The target is a cupin domain-containing protein from Methylobacterium, or possibly one domain of it. The site addressed here spans strands and neighbouring loops, and mixes nonpolar patches with polar and charged side chains.

Target sequence: MNVLDHARQDVEAWREGVDTRMRVSALTNAHQLCIFEQFCAPGLGAPVHIHAVEEVLEVMEGQAEITLGDESRVVTADQSVVIPAGMRHGFRNIGTGILKVRATLAAAIFEASYDGRGEVSRRYTPP

The starting design was a 78-residue minibinder: GKEEVIKAVEDFVEYFKENGTVTREQVDEKIAELEELAKDSAYQKRKVAQAKALAGKTDDANLIMLFLRGAGDAVKYH

The predicted pose of the binder on its target:
Amino acid sequence: MNVLDHARQDVEAWREGVDTRMRVSALTNAHQLCIFEQFCAPGLGAPVHIHAVEEVLEVMEGQAEITLGDESRVVTADQSVVIPAGMRHGFRNIGTGILKVRATLAAAIFEASYDGRGEVSRRYTPP
Amino acid sequence: GKEEVIKAVEDFVEYFKENGTVTREQVDEKIAELEELAKDSAYQKRKVAQAKALAGKTDDANLIMLFLRGAGDAVKYH
Repeated sequence: MNVLDHARQDVEAWREGVDTRMRVSALTNAHQLCIFEQFCAPGLGAPVHIHAVEEVLEVMEGQAEITLGDESRVVTADQSVVIPAGMRHGFRNIGTGILKVRATLAAAIFEASYDGRGEVSRRYTPP
Repeated sequence: GKEEVIKAVEDFVEYFKENGTVTREQVDEKIAELEELAKDSAYQKRKVAQAKALAGKTDDANLIMLFLRGAGDAVKYH
């Protein structure tokens, strides 16, 4: 049994004002899921994007405006949104402190296509 | 089988990168190839079917590649 100590895992700059910790992925011997956290400064988060897989996006601390398709909702601590595969979504920190979210993707790596530009981000692939 | 599914997806992604476009006919032909390559694995069949459904909902070639590559990744890391 390999126990992951998340407190010892790196937090990396993802984009301006957004840091990420990849908690579980193909790099830590997951085969079907990845789990990561993001720490977002006020006003910041994720621009609109699509995953090829289902996502659960949970707010751990703070207040987010989460957009799914044409709908937006305020989501707060201990609440989650299921994001269907292929659906446009994003979020931003609408609070005054750090927004902490935890995301689970139904894929062992991170992949995303950001809104309409053809750029695909693929991260945490094993060598 | 697994290796053939992965290679067929990556070859199509490379084709798209080199040519800048794909036709619906090319997408349909590639999906049919993936279905045949995946036919003896319930897991691989399910991942190809999921990608087929998503790719059928859009004409955006970049999204089509995202969905097909998603199936390839699922097979690769399974």

All structures and binding outcomes described here were computed, and none was measured.

The binder engaged mainly through its fourth helix. Its Leu63, Leu66 and Phe67 gathered around target Ile50, while its Asn62 lay against target Gly118. Further along, binder Asp73 formed a salt bridge with target Arg122, and binder Tyr77 rested on target Ile109 and Pro126. Each candidate was made from the working design, meaning the best so far, and compared with it.

L63T and F67V, applied together, yielded a looser predicted binder. Thr63 still met target Ile50, but Val67 reached only Ala52, whereas phenylalanine had also covered Ile50 and Gly86. The missing ring was a plausible cause, although this candidate could not separate the two substitutions.

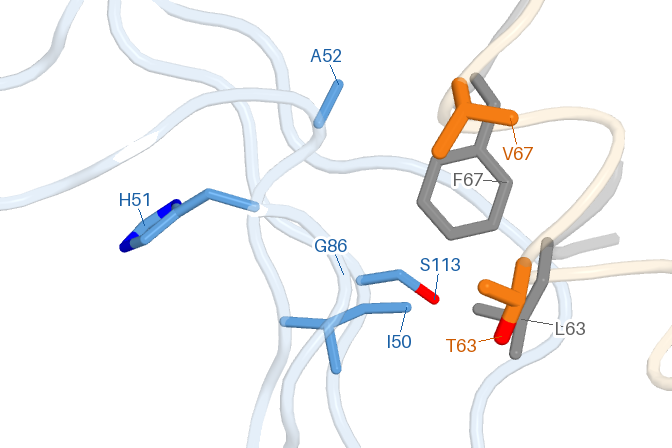
L63T and F67V near target Ile50, Ala52 and Gly86, with old side chains in gray, new ones in orange and target residues in blue. These views use one predicted model apiece and draw its polar contacts as dashes; the discussion ignores those that don't recur across predictions.

The N62D variant showed far poorer predicted binding. Asparagine had touched target Gly118, but with aspartate the binder could not be placed reliably. The two side chains are similar in size, so the new negative charge may have been unwelcome on a loop that also carries target Glu119.

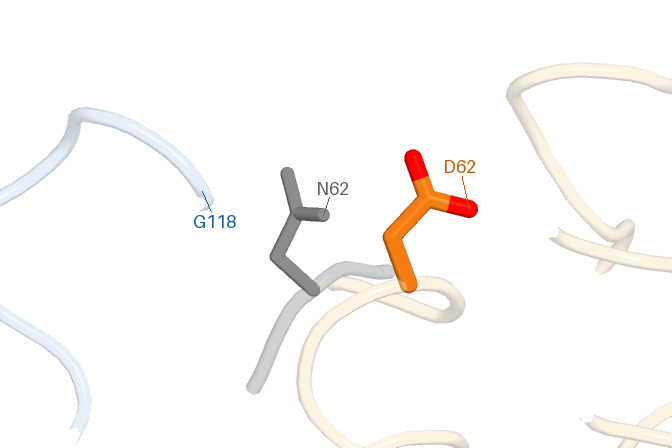
N62D beside target Gly118, with the variant laid onto the working design's pose.

On this prediction, F67H would have made binding much weaker. No dependable complex emerged to inspect. Histidine is smaller and more polar than phenylalanine, and probably suited the nonpolar patch of target Ile50, Ala52 and Gly86 poorly.

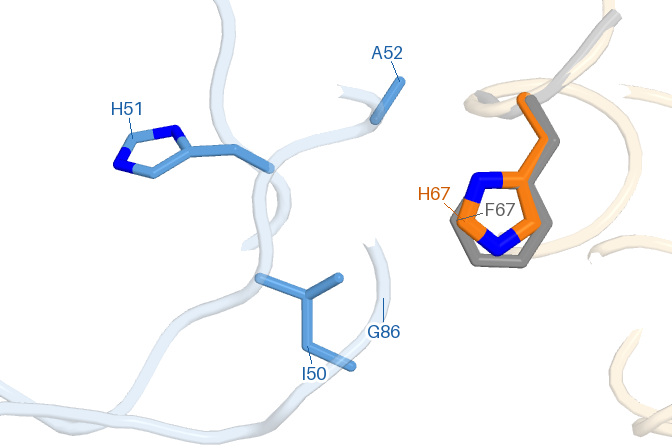
F67H overlaid on the working design's pose, near target Ile50, Ala52 and Gly86.

The model suggested that N62H left affinity higher than before. His62 lay against target Gly118, as asparagine had, and its usually neutral ring may have covered that spot better. Elsewhere, target Glu111 gained contact with binder Leu66 and a salt bridge with binder Arg69, though it also came near the like-charged binder Asp73. The benefit may therefore have been partly indirect. This candidate became the working design.

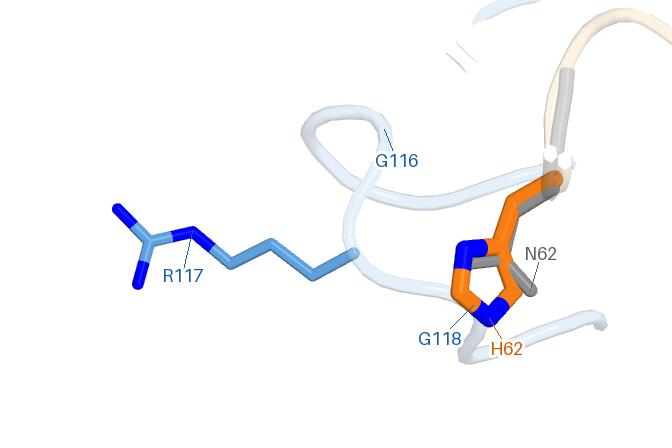
N62H beside target Gly116, Arg117 and Gly118.

All told, the F67M variant was predicted to bind far more weakly. Methionine kept target Ala52 but lost Ile50 and Gly86, and binder His78 slipped off target Gln32. Being hydrophobic was apparently not enough, since a flexible chain did not reproduce the coverage of a broad ring.

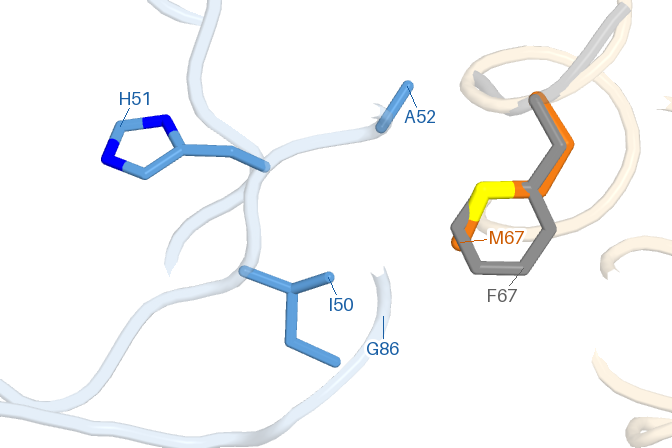
F67M with target Ile50, His51, Ala52 and Gly86.

F67V, applied alone, yielded a far looser predicted binder, with no trustworthy placement on the target. Valine was thus damaging without any change at Leu63, at least in the design carrying His62. It was presumably too short to span the patch from target Ile50 to Gly86.

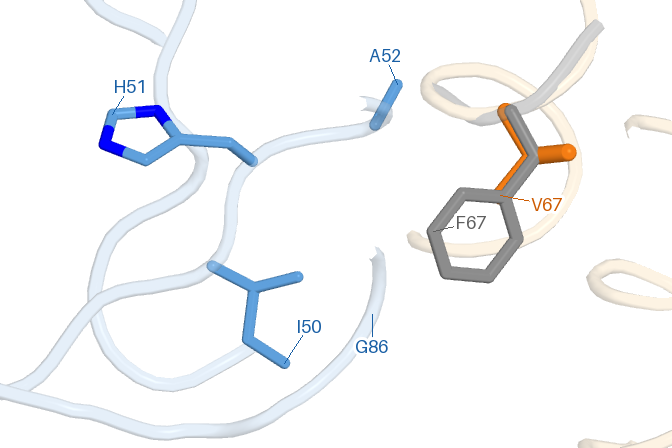
F67V superimposed on the working design's pose, near target Ile50, Ala52 and Gly86.

The D73W variant showed much poorer computed binding. Asp73 had touched target Ile109 and paired with Arg122, despite lying near Glu111. The variant's position was too uncertain to read, but losing the salt bridge, adding a bulky ring, or both could have been responsible.

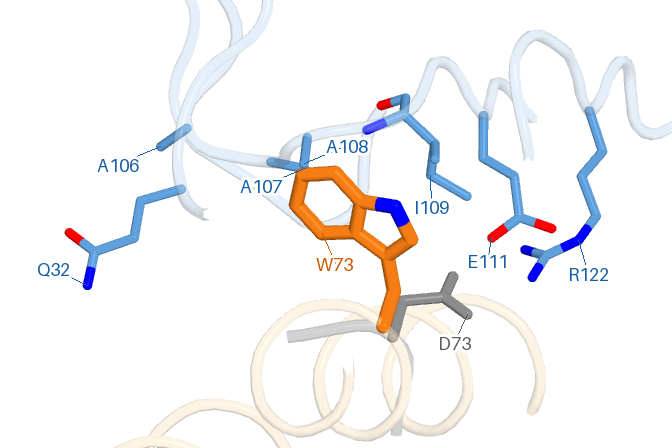
D73W laid onto the working design's pose, among target Ile109, Glu111 and Arg122.

By this prediction, H78Q would have made binding little different. His78, at the binder's tip, had rested on target Gln32 and hydrogen-bonded to it, whereas glutamine only grazed target His31. That terminal contact seemed to contribute little. The working design kept His78.

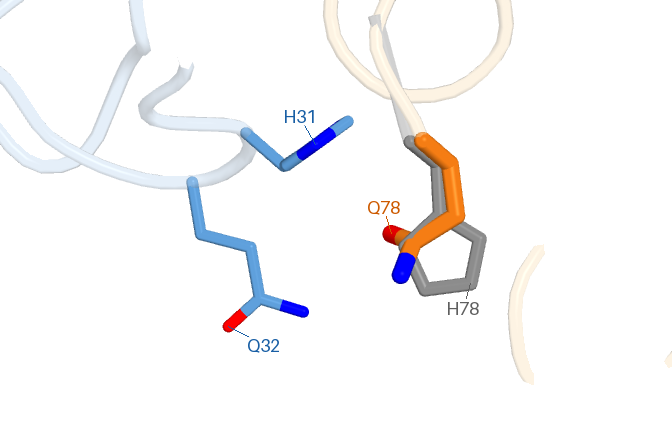
H78Q beside target His31 and Gln32.

The model suggested that L66I left affinity far lower. Isoleucine kept target Ile50 and Ser113 and added Ala52, but gave up His51 and Glu111. Binder Phe67 also lost target Ile50, and binder Arg69 lost its salt bridge to Glu111. Isoleucine branches closer to the backbone than leucine, which may have disturbed the seating of the helix.

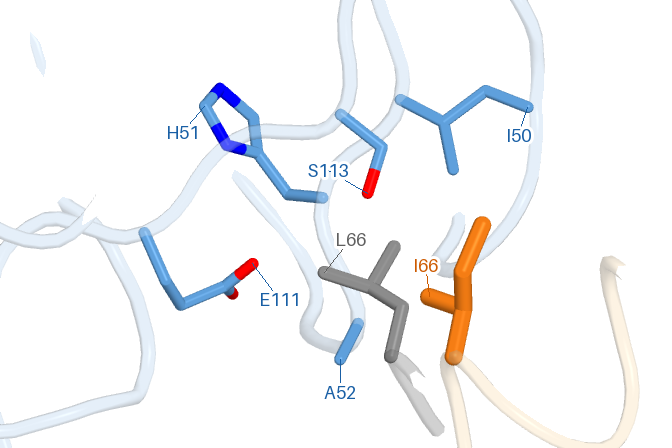
L66I with target Ile50, His51, Ala52, Glu111 and Ser113.

Taken together, L66F and G70A gave a variant predicted to bind more strongly. Phe66 retained all of leucine's partners and added target Ala52, Ala112 and Val120, while binder Leu54 gained target Ala52. Ala70 only brushed the target, though alanine generally stabilizes a helix better than glycine. The contacts pointed toward the larger ring, but neither substitution was tested alone. Both entered the working design.

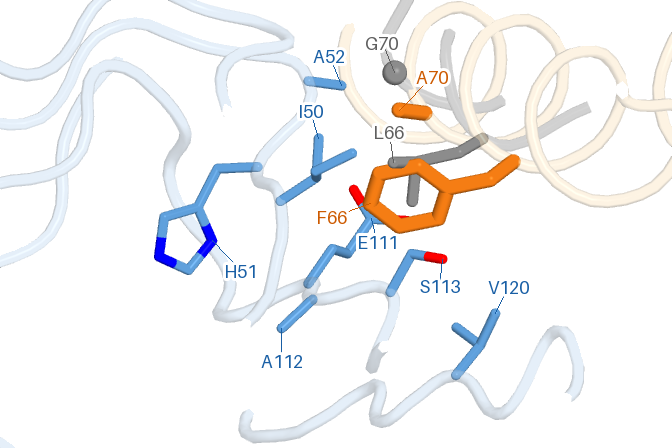
L66F and G70A near target Ala52, Glu111, Ala112 and Val120.

F66I, applied to this binder, yielded a much looser modelled complex. Of the ring's broad footprint, only target Glu111 and Val120 remained, and a restored salt bridge from binder Arg69 to Glu111 did not compensate. Isoleucine had now fared badly here in two backgrounds, suggesting a mismatch of shape.

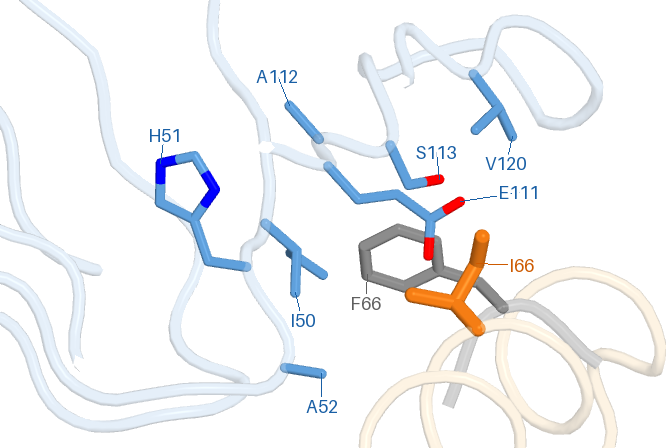
F66I among target Ile50, His51, Glu111, Ser113 and Val120.

The F66Q variant showed poorer predicted binding. Glutamine hydrogen-bonded to target Glu111, Ser113 and the backbone of Ile50, but kept close packing only with Val120. Binder Phe67 also lost target Ile50. This pocket offered polar partners, yet the new bonds apparently did not repay the loss of the ring.

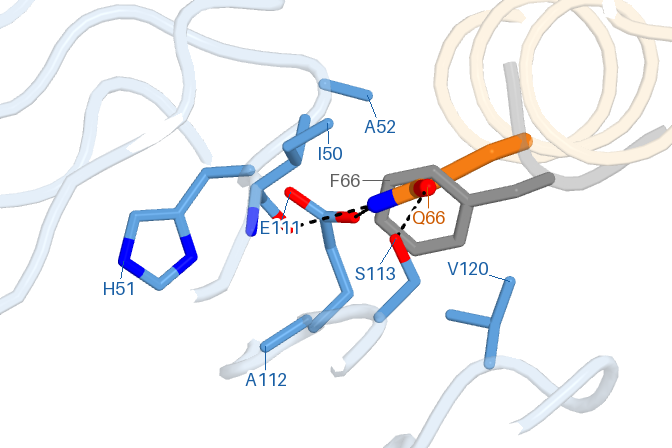
F66Q with target Ile50, Glu111, Ser113 and Val120.

On this prediction, Y77L would have made binding far weaker. Leucine preserved the backbone hydrogen bond to target His31 and the contacts with Ile109 and Pro126, but no longer reached Thr125. Binder Arg69, Asp73 and His78 each lost contact as well, so the larger tyrosine may have steadied this whole end of the helix.

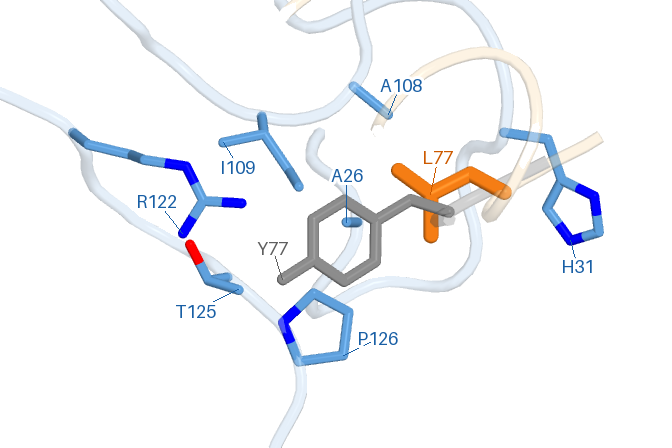
Y77L near target His31, Ile109, Thr125 and Pro126.

The model suggested that R69L left affinity about where it was. Arg69 had lain against target Arg122, providing contact but also repulsion, whereas leucine hardly reached it. Among other shifts, binder Glu10 gained a salt bridge with Arg122, while the hydrogen bonds to target His31 and Gln32 disappeared. Gains and losses may have cancelled, and Arg69 was retained.

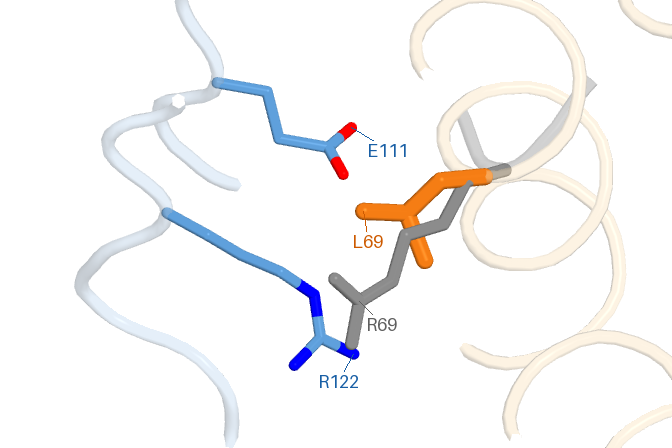
R69L beside target Glu111 and Arg122.

All told, the F66H variant was predicted to bind more strongly. Histidine gave up target Ile50 and Ala52 but stayed against His51, Glu111, Ala112, Ser113 and Val120, and it added hydrogen bonds to Glu111 and Ser113. It seemed to combine much of phenylalanine's packing with glutamine's polar bonding. Binder Arg69 also gained a salt bridge with target Glu119. The substitution was carried forward.

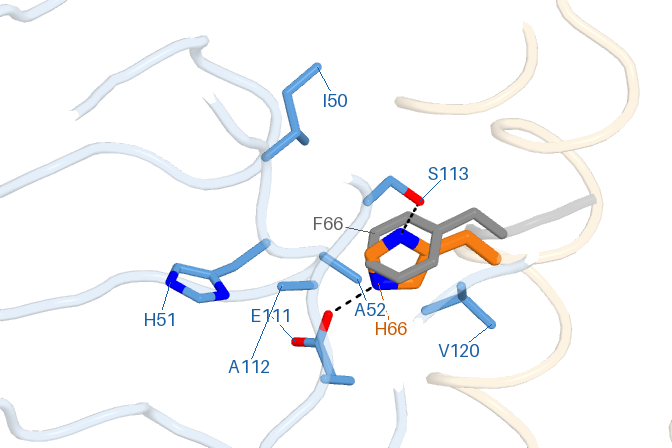
F66H among target His51, Glu111, Ala112, Ser113 and Val120.

Y43H and L63A, applied together, yielded a far looser predicted binder. Position 43 lost its faint touch on target Gln32, and Ala63 scarcely reached target Ile50. Binder His66 also lost target His51, Val120 and its hydrogen bond to Ser113. Leu63 may have helped seat His66 one helical turn away, although a role for Y43H could not be excluded.

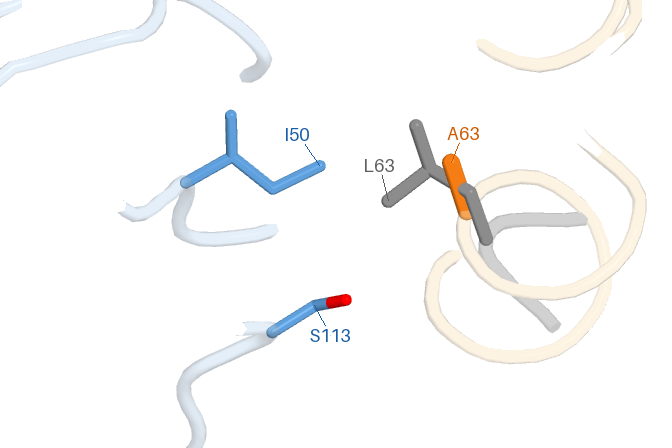
L63A beside target Ile50 and Ser113.

The best design overall was the F66H candidate, which differed from the start by N62H, L66H and G70A. It was predicted to bind far better than the starting design, through a confidently modelled interface that also included a salt bridge from binder Lys17 to target Glu119.

Its sequence: GKEEVIKAVEDFVEYFKENGTVTREQVDEKIAELEELAKDSAYQKRKVAQAKALAGKTDDAHLIMHFLRAAGDAVKYH

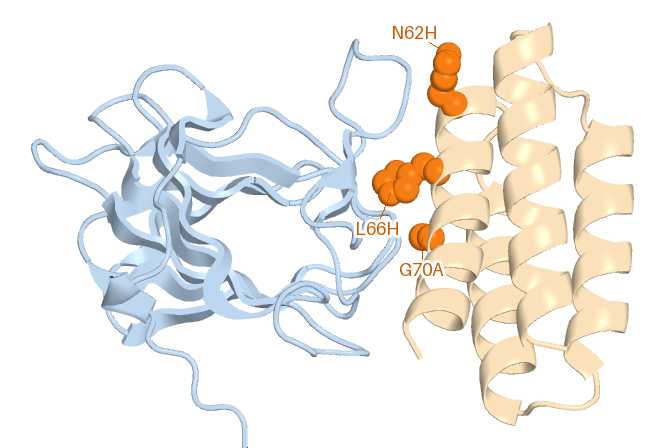
The whole final complex, with the target in pale blue, the binder in pale orange and side chains that differ from the start as orange spheres.

For this target, the predictions favored a helix presenting rings matched to their surroundings. Binder position 66 did best with histidine, which could both pack and hydrogen-bond at target Glu111 and Ser113. Next door, position 67 preferred nonpolar phenylalanine over target Ile50 and Ala52. Histidine at 62 suited target Gly118, and tyrosine at 77 suited target Ile109 and Pro126. Aspartate at 73 was worth keeping opposite target Arg122, while support for Leu63 and Ala70 came only from paired substitutions. Positions 69 and 78 tolerated the replacements tried. The predictions argued against aspartate at 62, isoleucine or glutamine at 66, tryptophan at 73, and smaller side chains at 67 or 77.